# Mutating a nanobody against a DUF4398 domain-containing protein

The target is a DUF4398 domain-containing protein from Nitrospiraceae.

Target sequence: MSQSVKRAQRNSHTGIYTVLCVWSFLMAGCQEPPIHQLQEARQAVEKAKREGAYTYAPDLYSLAESELTVGEEEFYNQSRKIFWARDYSMATRLMMLAQTDAHQALALAQDEKQKSSM

Starting nanobody (the binder), numbered sequentially along the chain: QVQLQESGGGLVQAGGSLRLSCAASGRTDDLVAIGWFRQAPGKEREFVTAIHVLTGYANYADSVKGRFTISRDNAKNTAYLQMNSLKPEDTAVYYCAGSTVSIHRPASSYAYWGQGTQVTVSS

Predicted complex (target, then binder):
Amino acid sequence: MSQSVKRAQRNSHTGIYTVLCVWSFLMAGCQEPPIHQLQEARQAVEKAKREGAYTYAPDLYSLAESELTVGEEEFYNQSRKIFWARDYSMATRLMMLAQTDAHQALALAQDEKQKSSM
Amino acid sequence: QVQLQESGGGLVQAGGSLRLSCAASGRTDDLVAIGWFRQAPGKEREFVTAIHVLTGYANYADSVKGRFTISRDNAKNTAYLQMNSLKPEDTAVYYCAGSTVSIHRPASSYAYWGQGTQVTVSS
């Protein structure tokens, strides 16, 4: 038992998470760590900042930043737990909200920059 | 699926204060924001304030900044609007609104609405 579990873990992190997600779904619910969603949310907020959203769309930018910050804190808090106790659903939701709001902040900032250069 | 119930409206003299409450019930797990809009006779419904129930971030219309404060009690699924230094221009029907997306100013971003409560500020 311990040897086959070790081999599965060494061969694939994706495989281990898939098996655990199926078991947790049957009992309590499960999700993979939201690494892709975190990266996308960070990139969206950073791009909005680089394009001037802090200046040209401050309310939307601040909103997106708050969602990313709390989402990152929640992700960290869950990642410190033993793996079968983790629940990333709140962190994932905040990351997706942050990404959506950062995209909107970016669009507004680009529009406001164009108006101010006229 | 989500029901919003306002309370606390009434008549008050200019310079006075009122506190509105918005209690959410039903499938509240999906709520991200609770906010307030107001509509004076003959005018369009306008954004007043909203609070993000997950992060606590709050946004205010310029006309109410410094006078109004929104807060939340997540254990009760309730948002509160403390209105101080009231002016006759604040007279309106105040609507509680709920969103499953983030805080946005357009009313079209809010899926759930209360029945409205009248606030009247006499000069």

Every structure and binding effect described here is a computational prediction, not a measurement.

## 1. His104Arg/Ala107Pro

His104Arg/Ala107Pro, in CDR3, far outperforms the starting design in silico. The binder's His104 hydrogen-bonds to target Gln104. Arginine, longer and reliably positive, keeps that bond and adds a salt bridge to target Asp101. Position 107 has no lasting target contact as alanine or proline, so the bridge is the likelier explanation, although proline may stiffen the loop. Both mutations carry forward.

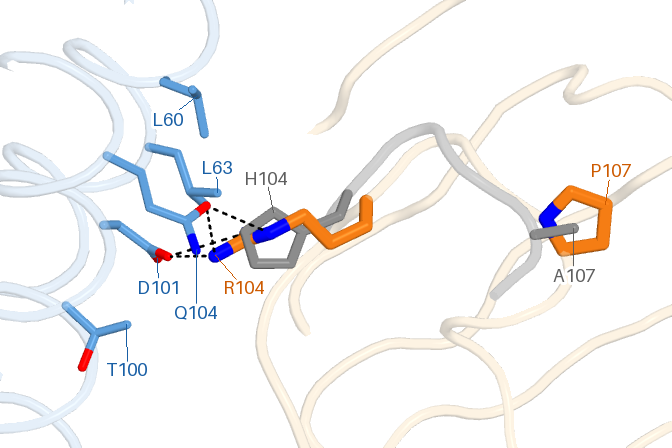
His104Arg/Ala107Pro with target Asp101 and Gln104, showing old side chains in gray, new ones in orange and target residues in blue. These views use one predicted model apiece and draw its polar contacts as dashes; the description keeps to bonds found in a majority of the models.

## 2. Asn59Gly/Arg104Gln

Asn59Gly/Arg104Gln is predicted to be harmful. Glycine in CDR2 gives up the hydrogen bond from binder Asn59 to target Asp59. Neutral glutamine cannot form arginine's salt bridge and only grazes target Asp101 and Gln104. Either loss could matter, and neither mutation is kept.

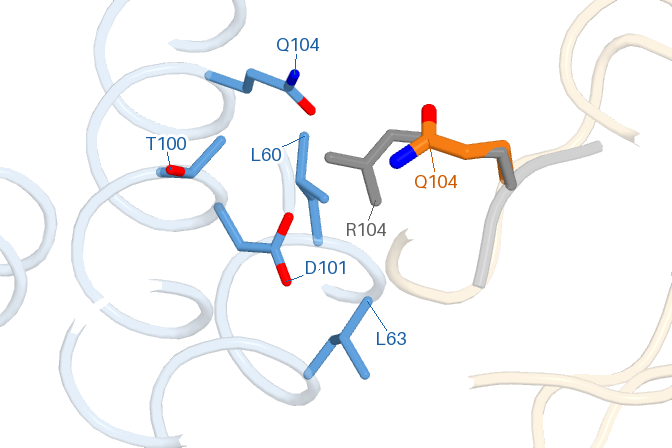
Arg104Gln with target Asp101 and Gln104.

## 3. Tyr57Asn/Ile103Val

By the model, Tyr57Asn/Ile103Val is less likely to bind than the best design so far. The binder's Tyr57 lies against target Ser62, Leu63 and Ser66 and hydrogen-bonds to the backbone of target Asp59. Asparagine offers just a hydrogen bond to Ser66, while the shorter Val103 draws away from Leu63. Binder Thr55 also loses its packing with target Ser66, and binder Asn59 its bond to target Asp59. The smaller side chains probably leave this helix poorly covered.

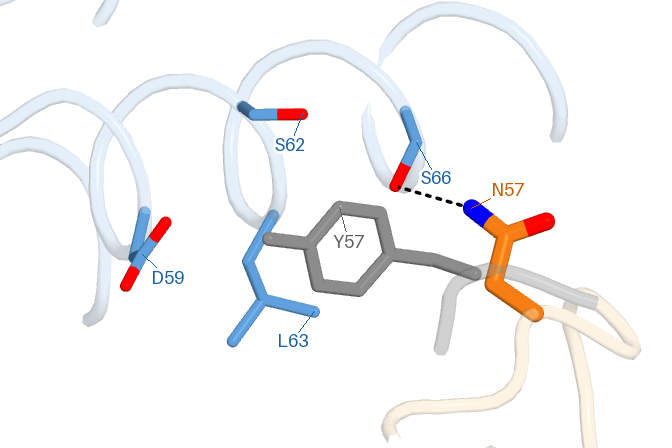
Tyr57Asn with target Asp59, Ser62, Leu63 and Ser66.

## 4. Asp29Glu/Val101Thr

Asp29Glu/Val101Thr is computed to be favorable. In CDR1, Asp29 only brushes target Arg93, whereas Glu29 hydrogen-bonds to it through the binder's backbone. Binder position 101 has no persistent target contact before or after. The gain may reflect a better-seated loop, though neither mutation is tested alone. Both join the best design so far.

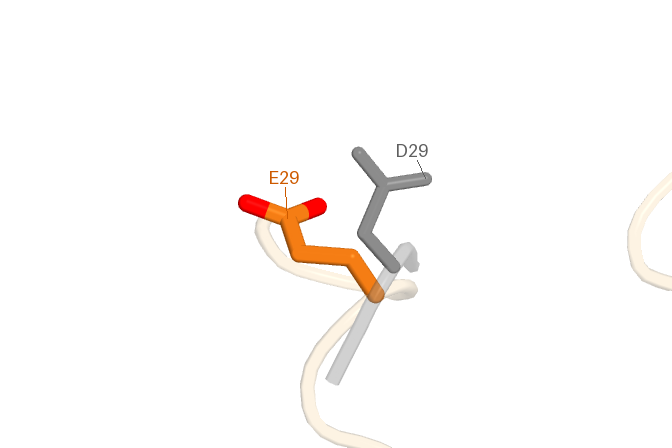
Asp29Glu, with no target residue close enough to be drawn.

## 5. Asp30Glu/Thr55Ile/Ala58Thr

Asp30Glu/Thr55Ile/Ala58Thr outperforms the best design so far in silico. At binder position 55, isoleucine gives up threonine's hydrogen bond to target Ser66 but still rests against Ser66, Glu67 and Val70, and now reaches Leu94. A nonpolar side chain plausibly suits that valine and leucine.

Nearby, binder Leu54 gains packing with target Arg93, and binder Tyr57 a hydrogen bond to target Ser62. Binder position 30 keeps its backbone bond to Arg93, and position 58 stays off the interface. All three mutations carry forward and share the credit.

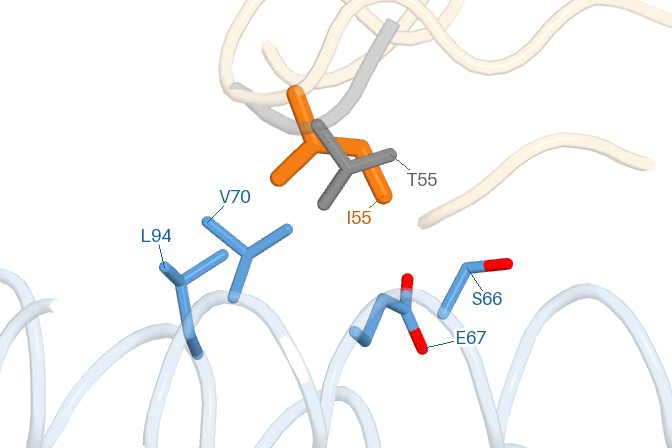
Thr55Ile with target Ser66, Glu67, Val70 and Leu94.

## 6. His52Asn/Ile55Met

With His52Asn/Ile55Met, the model finds binding far less likely. The binder's His52 both touches and hydrogen-bonds to target Glu67. Asparagine may be too short to do the same, and flexible methionine may fit less snugly than branched isoleucine. These remain guesses, because the variant cannot be placed reliably on the target.

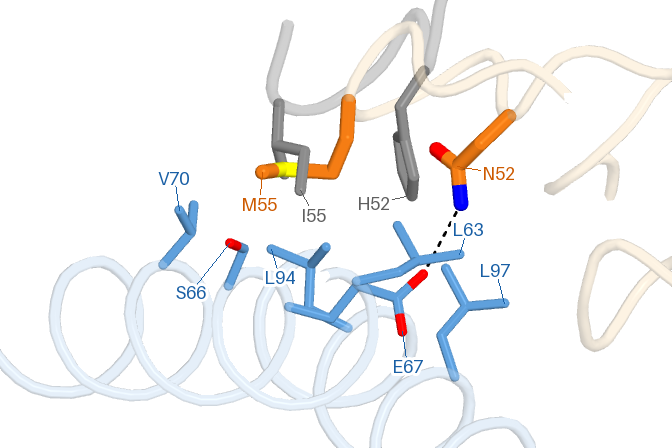
His52Asn/Ile55Met with target Glu67, Val70 and Leu94.

## 7. Leu54Val/Ser102Thr

Leu54Val/Ser102Thr is predicted to be very harmful. The shorter Val54 still touches target Met90 and Leu94 but loses Arg93. Binder Thr102 preserves serine's hydrogen bonds to target Glu67 and Asp101 and adds packing with Leu63 and Asp101. Its extra methyl group might crowd the site, but the contacts do not readily explain so large a drop.

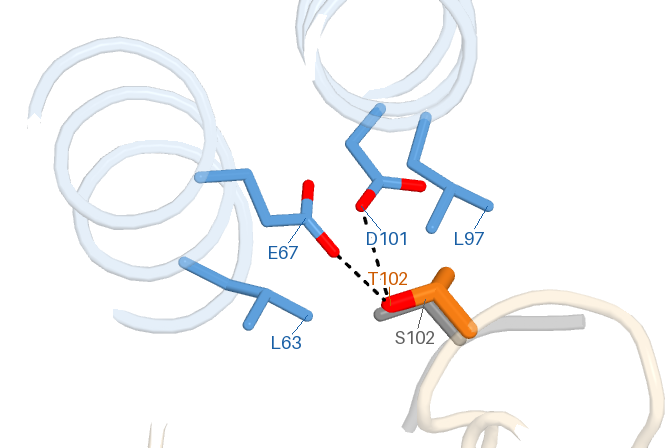
Ser102Thr with target Leu63, Glu67 and Asp101.

## 8. Glu30Tyr/Arg104Lys

Glu30Tyr/Arg104Lys underperforms by a wide margin in silico. Yet Tyr30 keeps the backbone bond to target Arg93, and Lys104 keeps both the salt bridge to target Asp101 and the hydrogen bond to target Gln104. Only the packing of binder Tyr57 against target Ser66 disappears, which hardly explains the result. Lysine may be a poor substitute for arginine's broad guanidinium group, or the negative charge at binder position 30 may matter.

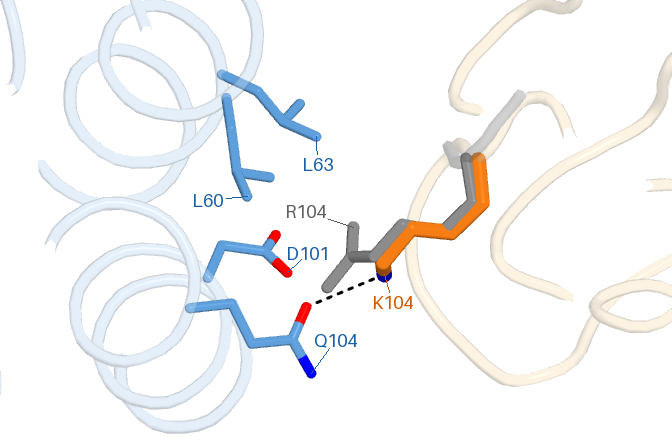
Arg104Lys with target Asp101 and Gln104.

## 9. Glu30Tyr/Val32Gly/Arg104Ser

Glu30Tyr/Val32Gly/Arg104Ser is computed to be strongly unfavorable. Serine is too short to replace arginine's links to target Asp101 and Gln104. Glycine removes the hydrophobic contact between binder Val32 and target Leu97, merely skimming Arg93, and binder Leu54 loses target Met90. Tyr30 retains its backbone bond to Arg93 and binder Thr100 gains one, but these apparently do not compensate.

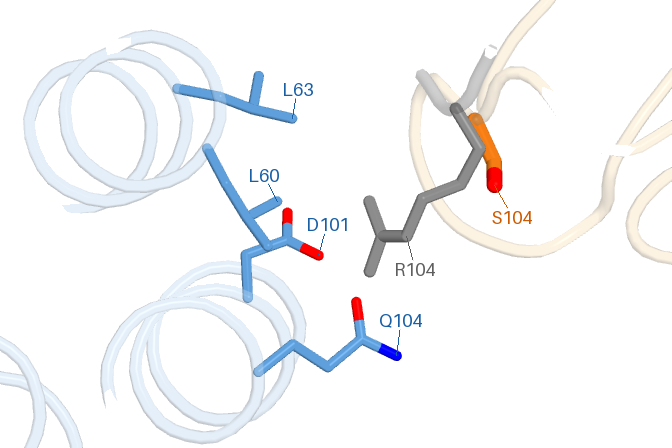
Arg104Ser with target Asp101 and Gln104.

## 10. Asn59Tyr/Arg104Phe

Asn59Tyr/Arg104Phe is much less likely to bind, by the model. Tyr59 leans on target Asp59, which the binder's asparagine by now scarcely reaches. Phe104 lies against target Leu60 and Asp101 but can form neither the salt bridge nor the hydrogen bond. Covering a carboxylate with a nonpolar ring while removing its charged partner is probably costly.

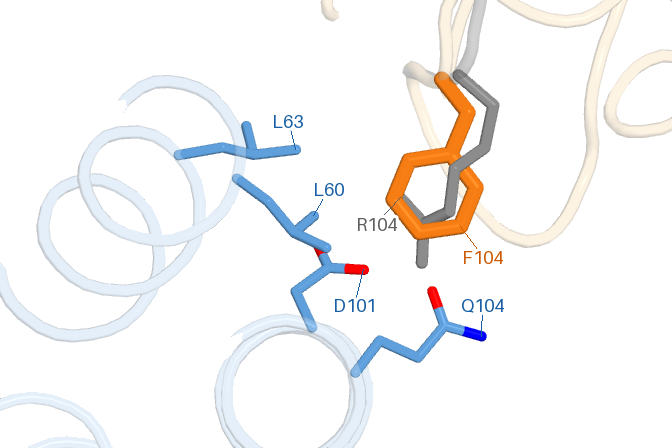
Arg104Phe with target Leu60, Asp101 and Gln104.

## 11. Glu30Val/Tyr57Arg

Glu30Val/Tyr57Arg underperforms the best design so far in silico. Val30 maintains the backbone bond to target Arg93. Arg57 hydrogen-bonds to target Ser62 and Ser66 and still lies against Ser62 and Leu63, but it lacks tyrosine's bond to the Asp59 backbone and its packing with Ser66. Binder Ile55 also loses target Leu94. A flat ring may seat CDR2 better than a flexible chain does.

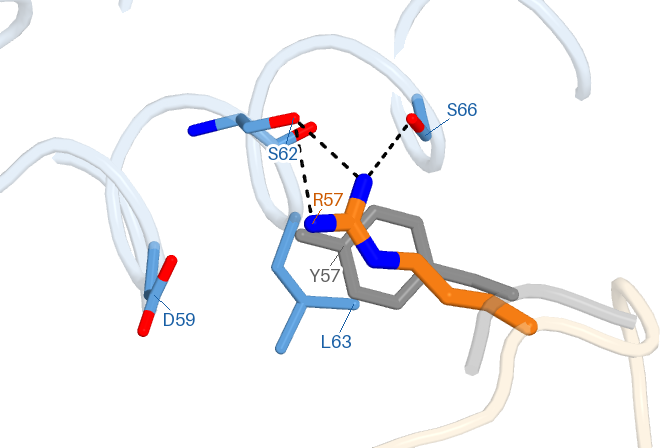
Tyr57Arg with target Asp59, Ser62, Leu63 and Ser66.

## 12. Glu29Ile/Asn59Ser

Glu29Ile/Asn59Ser is predicted to be harmless, performing about as well as the best design so far. Ile29 makes the same backbone bond to target Arg93 as glutamate, consistent with a contact that needs no particular side chain. Ser59 gives up only a marginal contact with target Asp59. With no gain, the variant is not carried forward.

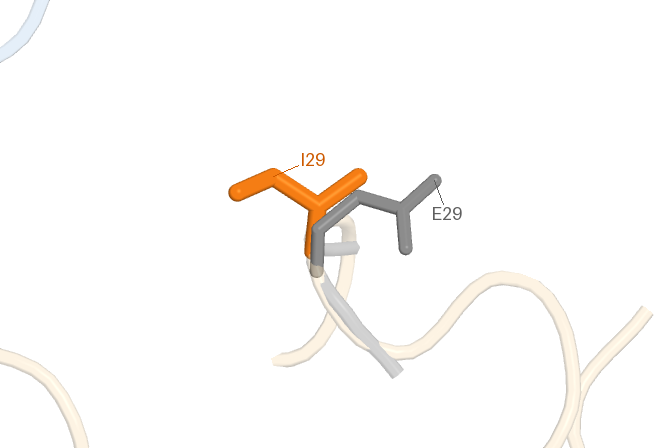
Glu29Ile, with no target residue near enough to appear.

## 13. Val32Tyr/Ile103Asn

For Val32Tyr/Ile103Asn, the computed effect is highly unfavorable. No trustworthy binding arrangement emerges, so the new contacts are unknown. Tyrosine may be too bulky where binder Val32 meets target Leu97, and asparagine puts a polar group where binder Ile103 lightly touches target Leu63.

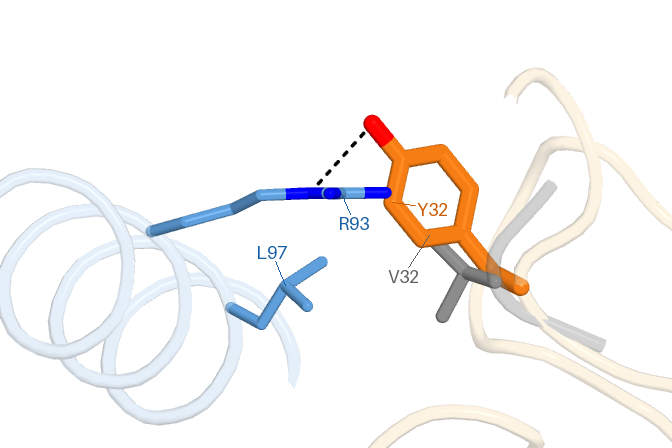
Val32Tyr with target Arg93 and Leu97.

## 14. Ile55Leu/Tyr57Arg/Ile103Glu

Ile55Leu/Tyr57Arg/Ile103Glu greatly underperforms in silico, and its position on the target is uncertain. Arg57 still allows a defined complex in variant 11, which casts suspicion on the other mutations or the combination. Leucine branches differently from isoleucine and may fit target Val70 and Leu94 less well. Glu103 would bring a charge beside nonpolar Leu63, on a target surface that is already acidic.

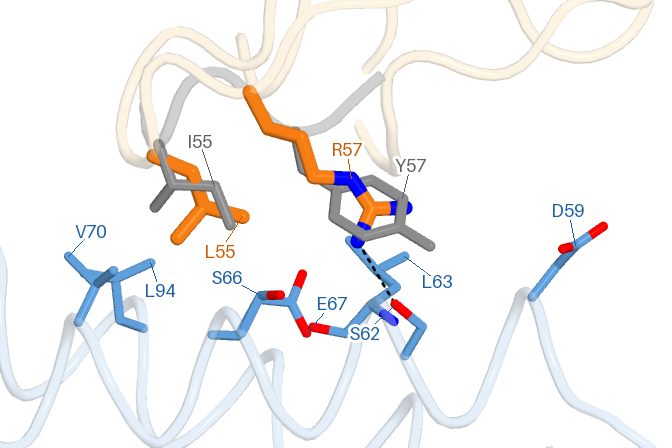
Ile55Leu/Tyr57Arg with target Ser62, Leu63, Ser66, Val70 and Leu94.

## 15. Tyr57Arg/Arg105Ile

The model rates Tyr57Arg/Arg105Ile as less likely to bind. Arg57 repeats its contacts from variant 11, and binder Ile55 again loses target Leu94, suggesting that this loss follows from the arginine. Ile105 abandons the salt bridge between binder Arg105 and target Asp59. Since both Arg57 variants fall similarly, the value of that bridge is unclear.

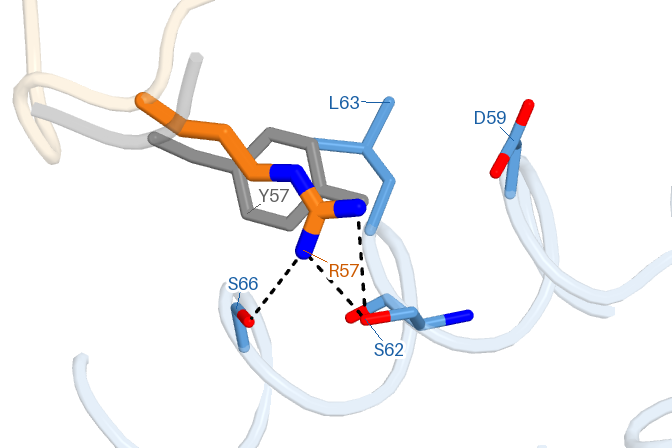
Tyr57Arg with target Asp59, Ser62, Leu63 and Ser66.

## 16. Val32Ile/Ser102Asp

Val32Ile/Ser102Asp is expected to be severely harmful. The binder's Ser102 hydrogen-bonds to target Glu67 and Asp101, whereas aspartate holds no steady contact and is probably repelled by those carboxylates. Binder Tyr57 also loses its hold on target Ser62 and Ser66. Ile32 keeps target Leu97 and adds Arg93, and binder Ile103 settles against target Leu63, but the added packing seems insufficient.

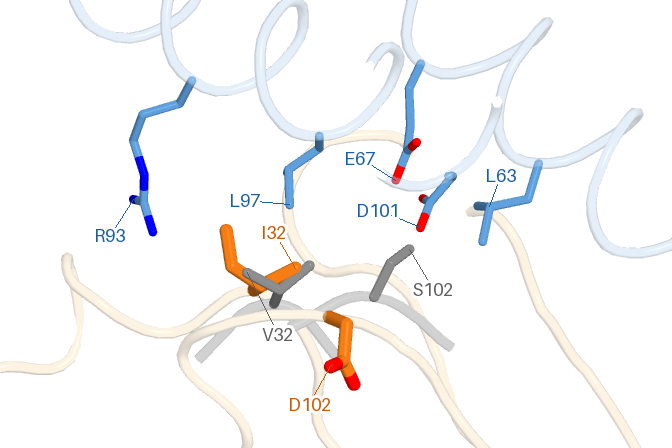
Val32Ile/Ser102Asp with target Glu67, Arg93, Leu97 and Asp101.

## 17. Leu31Gln/Leu54Asp/Ser102Ile

Leu31Gln/Leu54Asp/Ser102Ile is computed to be very unfavorable, with no dependable model of the complex. The binder's Leu31 has only slight contact with target Arg93 to lose. Asp54, however, would place a charge against target Met90 and Leu94, and Ile102 has no hydroxyl for target Glu67 and Asp101. Either mismatch could be responsible.

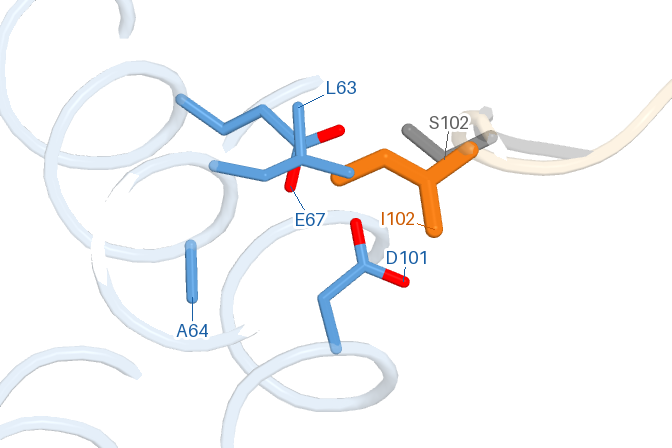
Ser102Ile, overlaid on the earlier design's pose, with target Leu63, Glu67 and Asp101.

## 18. Ile55Thr/Thr101Val

Ile55Thr/Thr101Val, which restores two starting residues, underperforms in silico. Thr55 stays against target Glu67 and Val70 but loses Ser66 and Leu94, and binder Tyr57 loses its hydrogen bond to target Ser62. Binder Val101 only grazes target Leu97. This largely mirrors variant 5 and supports a role for isoleucine, without isolating it.

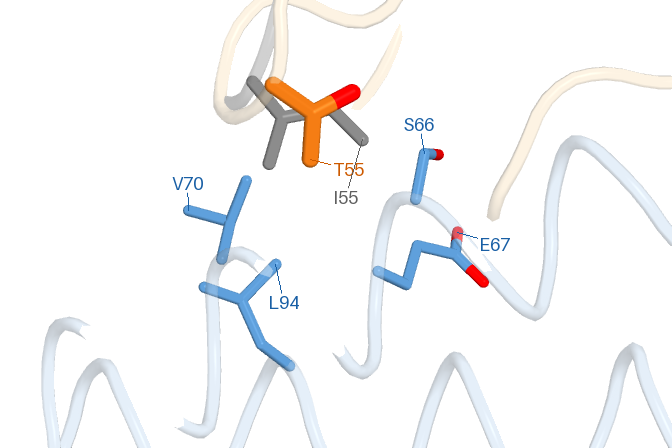
Ile55Thr with target Ser66, Glu67, Val70 and Leu94.

## The best design overall

Variant 5 is the best design, carrying Asp29Glu/Asp30Glu/Thr55Ile/Ala58Thr/Val101Thr/His104Arg/Ala107Pro. It far outperforms the starting nanobody in silico, and its interface is predicted with confidence.

Final sequence: QVQLQESGGGLVQAGGSLRLSCAASGRTEELVAIGWFRQAPGKEREFVTAIHVLIGYTNYADSVKGRFTISRDNAKNTAYLQMNSLKPEDTAVYYCAGSTTSIRRPPSSYAYWGQGTQVTVSS

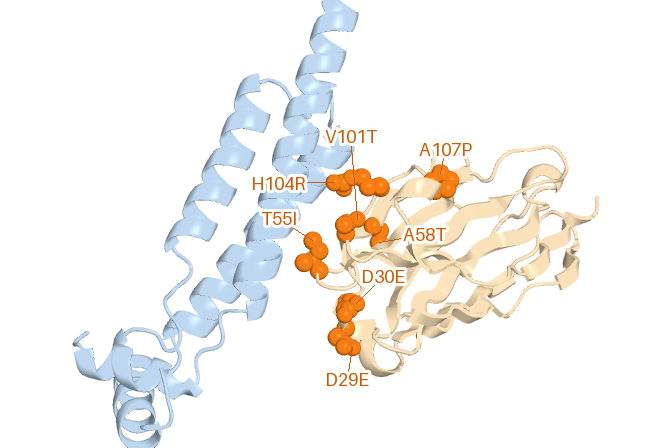
The final complex, with the target in pale blue, the binder in pale orange and side chains that differ from the start as orange spheres.

## What this target wants from a binder

Every variant combines mutations, so preferences at single positions are inferences.

Against the acidic residues on the target's helices, the predictions favor hydrogen-bond donors and positive charge. That means binder Arg104 for target Asp101 and Gln104, a small Ser102 between target Glu67 and Asp101, His52 at Glu67 and, less certainly, Arg105 at target Asp59.

On the more hydrophobic surface, they favor closely fitted side chains: binder Val32 on target Leu97, Leu54 on Met90 and Leu94, and Ile55 on Val70 and Leu94. Binder Tyr57 supplies both a ring to cover target Ser62, Leu63 and Ser66 and a hydrogen-bonding hydroxyl. Binder positions 29 and 30 hold target Arg93 through their backbones. Positions 29 and 59 appear tolerant, while variants that replace Glu30 fare worse.

The predictions argue against negative charge at binder positions 54, 102 and 103, glycine or a bulky ring at 32, and replacing Tyr57 or Arg104. Even conservative swaps, such as lysine at 104 or threonine at 102, appear in variants computed to be far worse, so preserving a contact does not guarantee preserving predicted binding.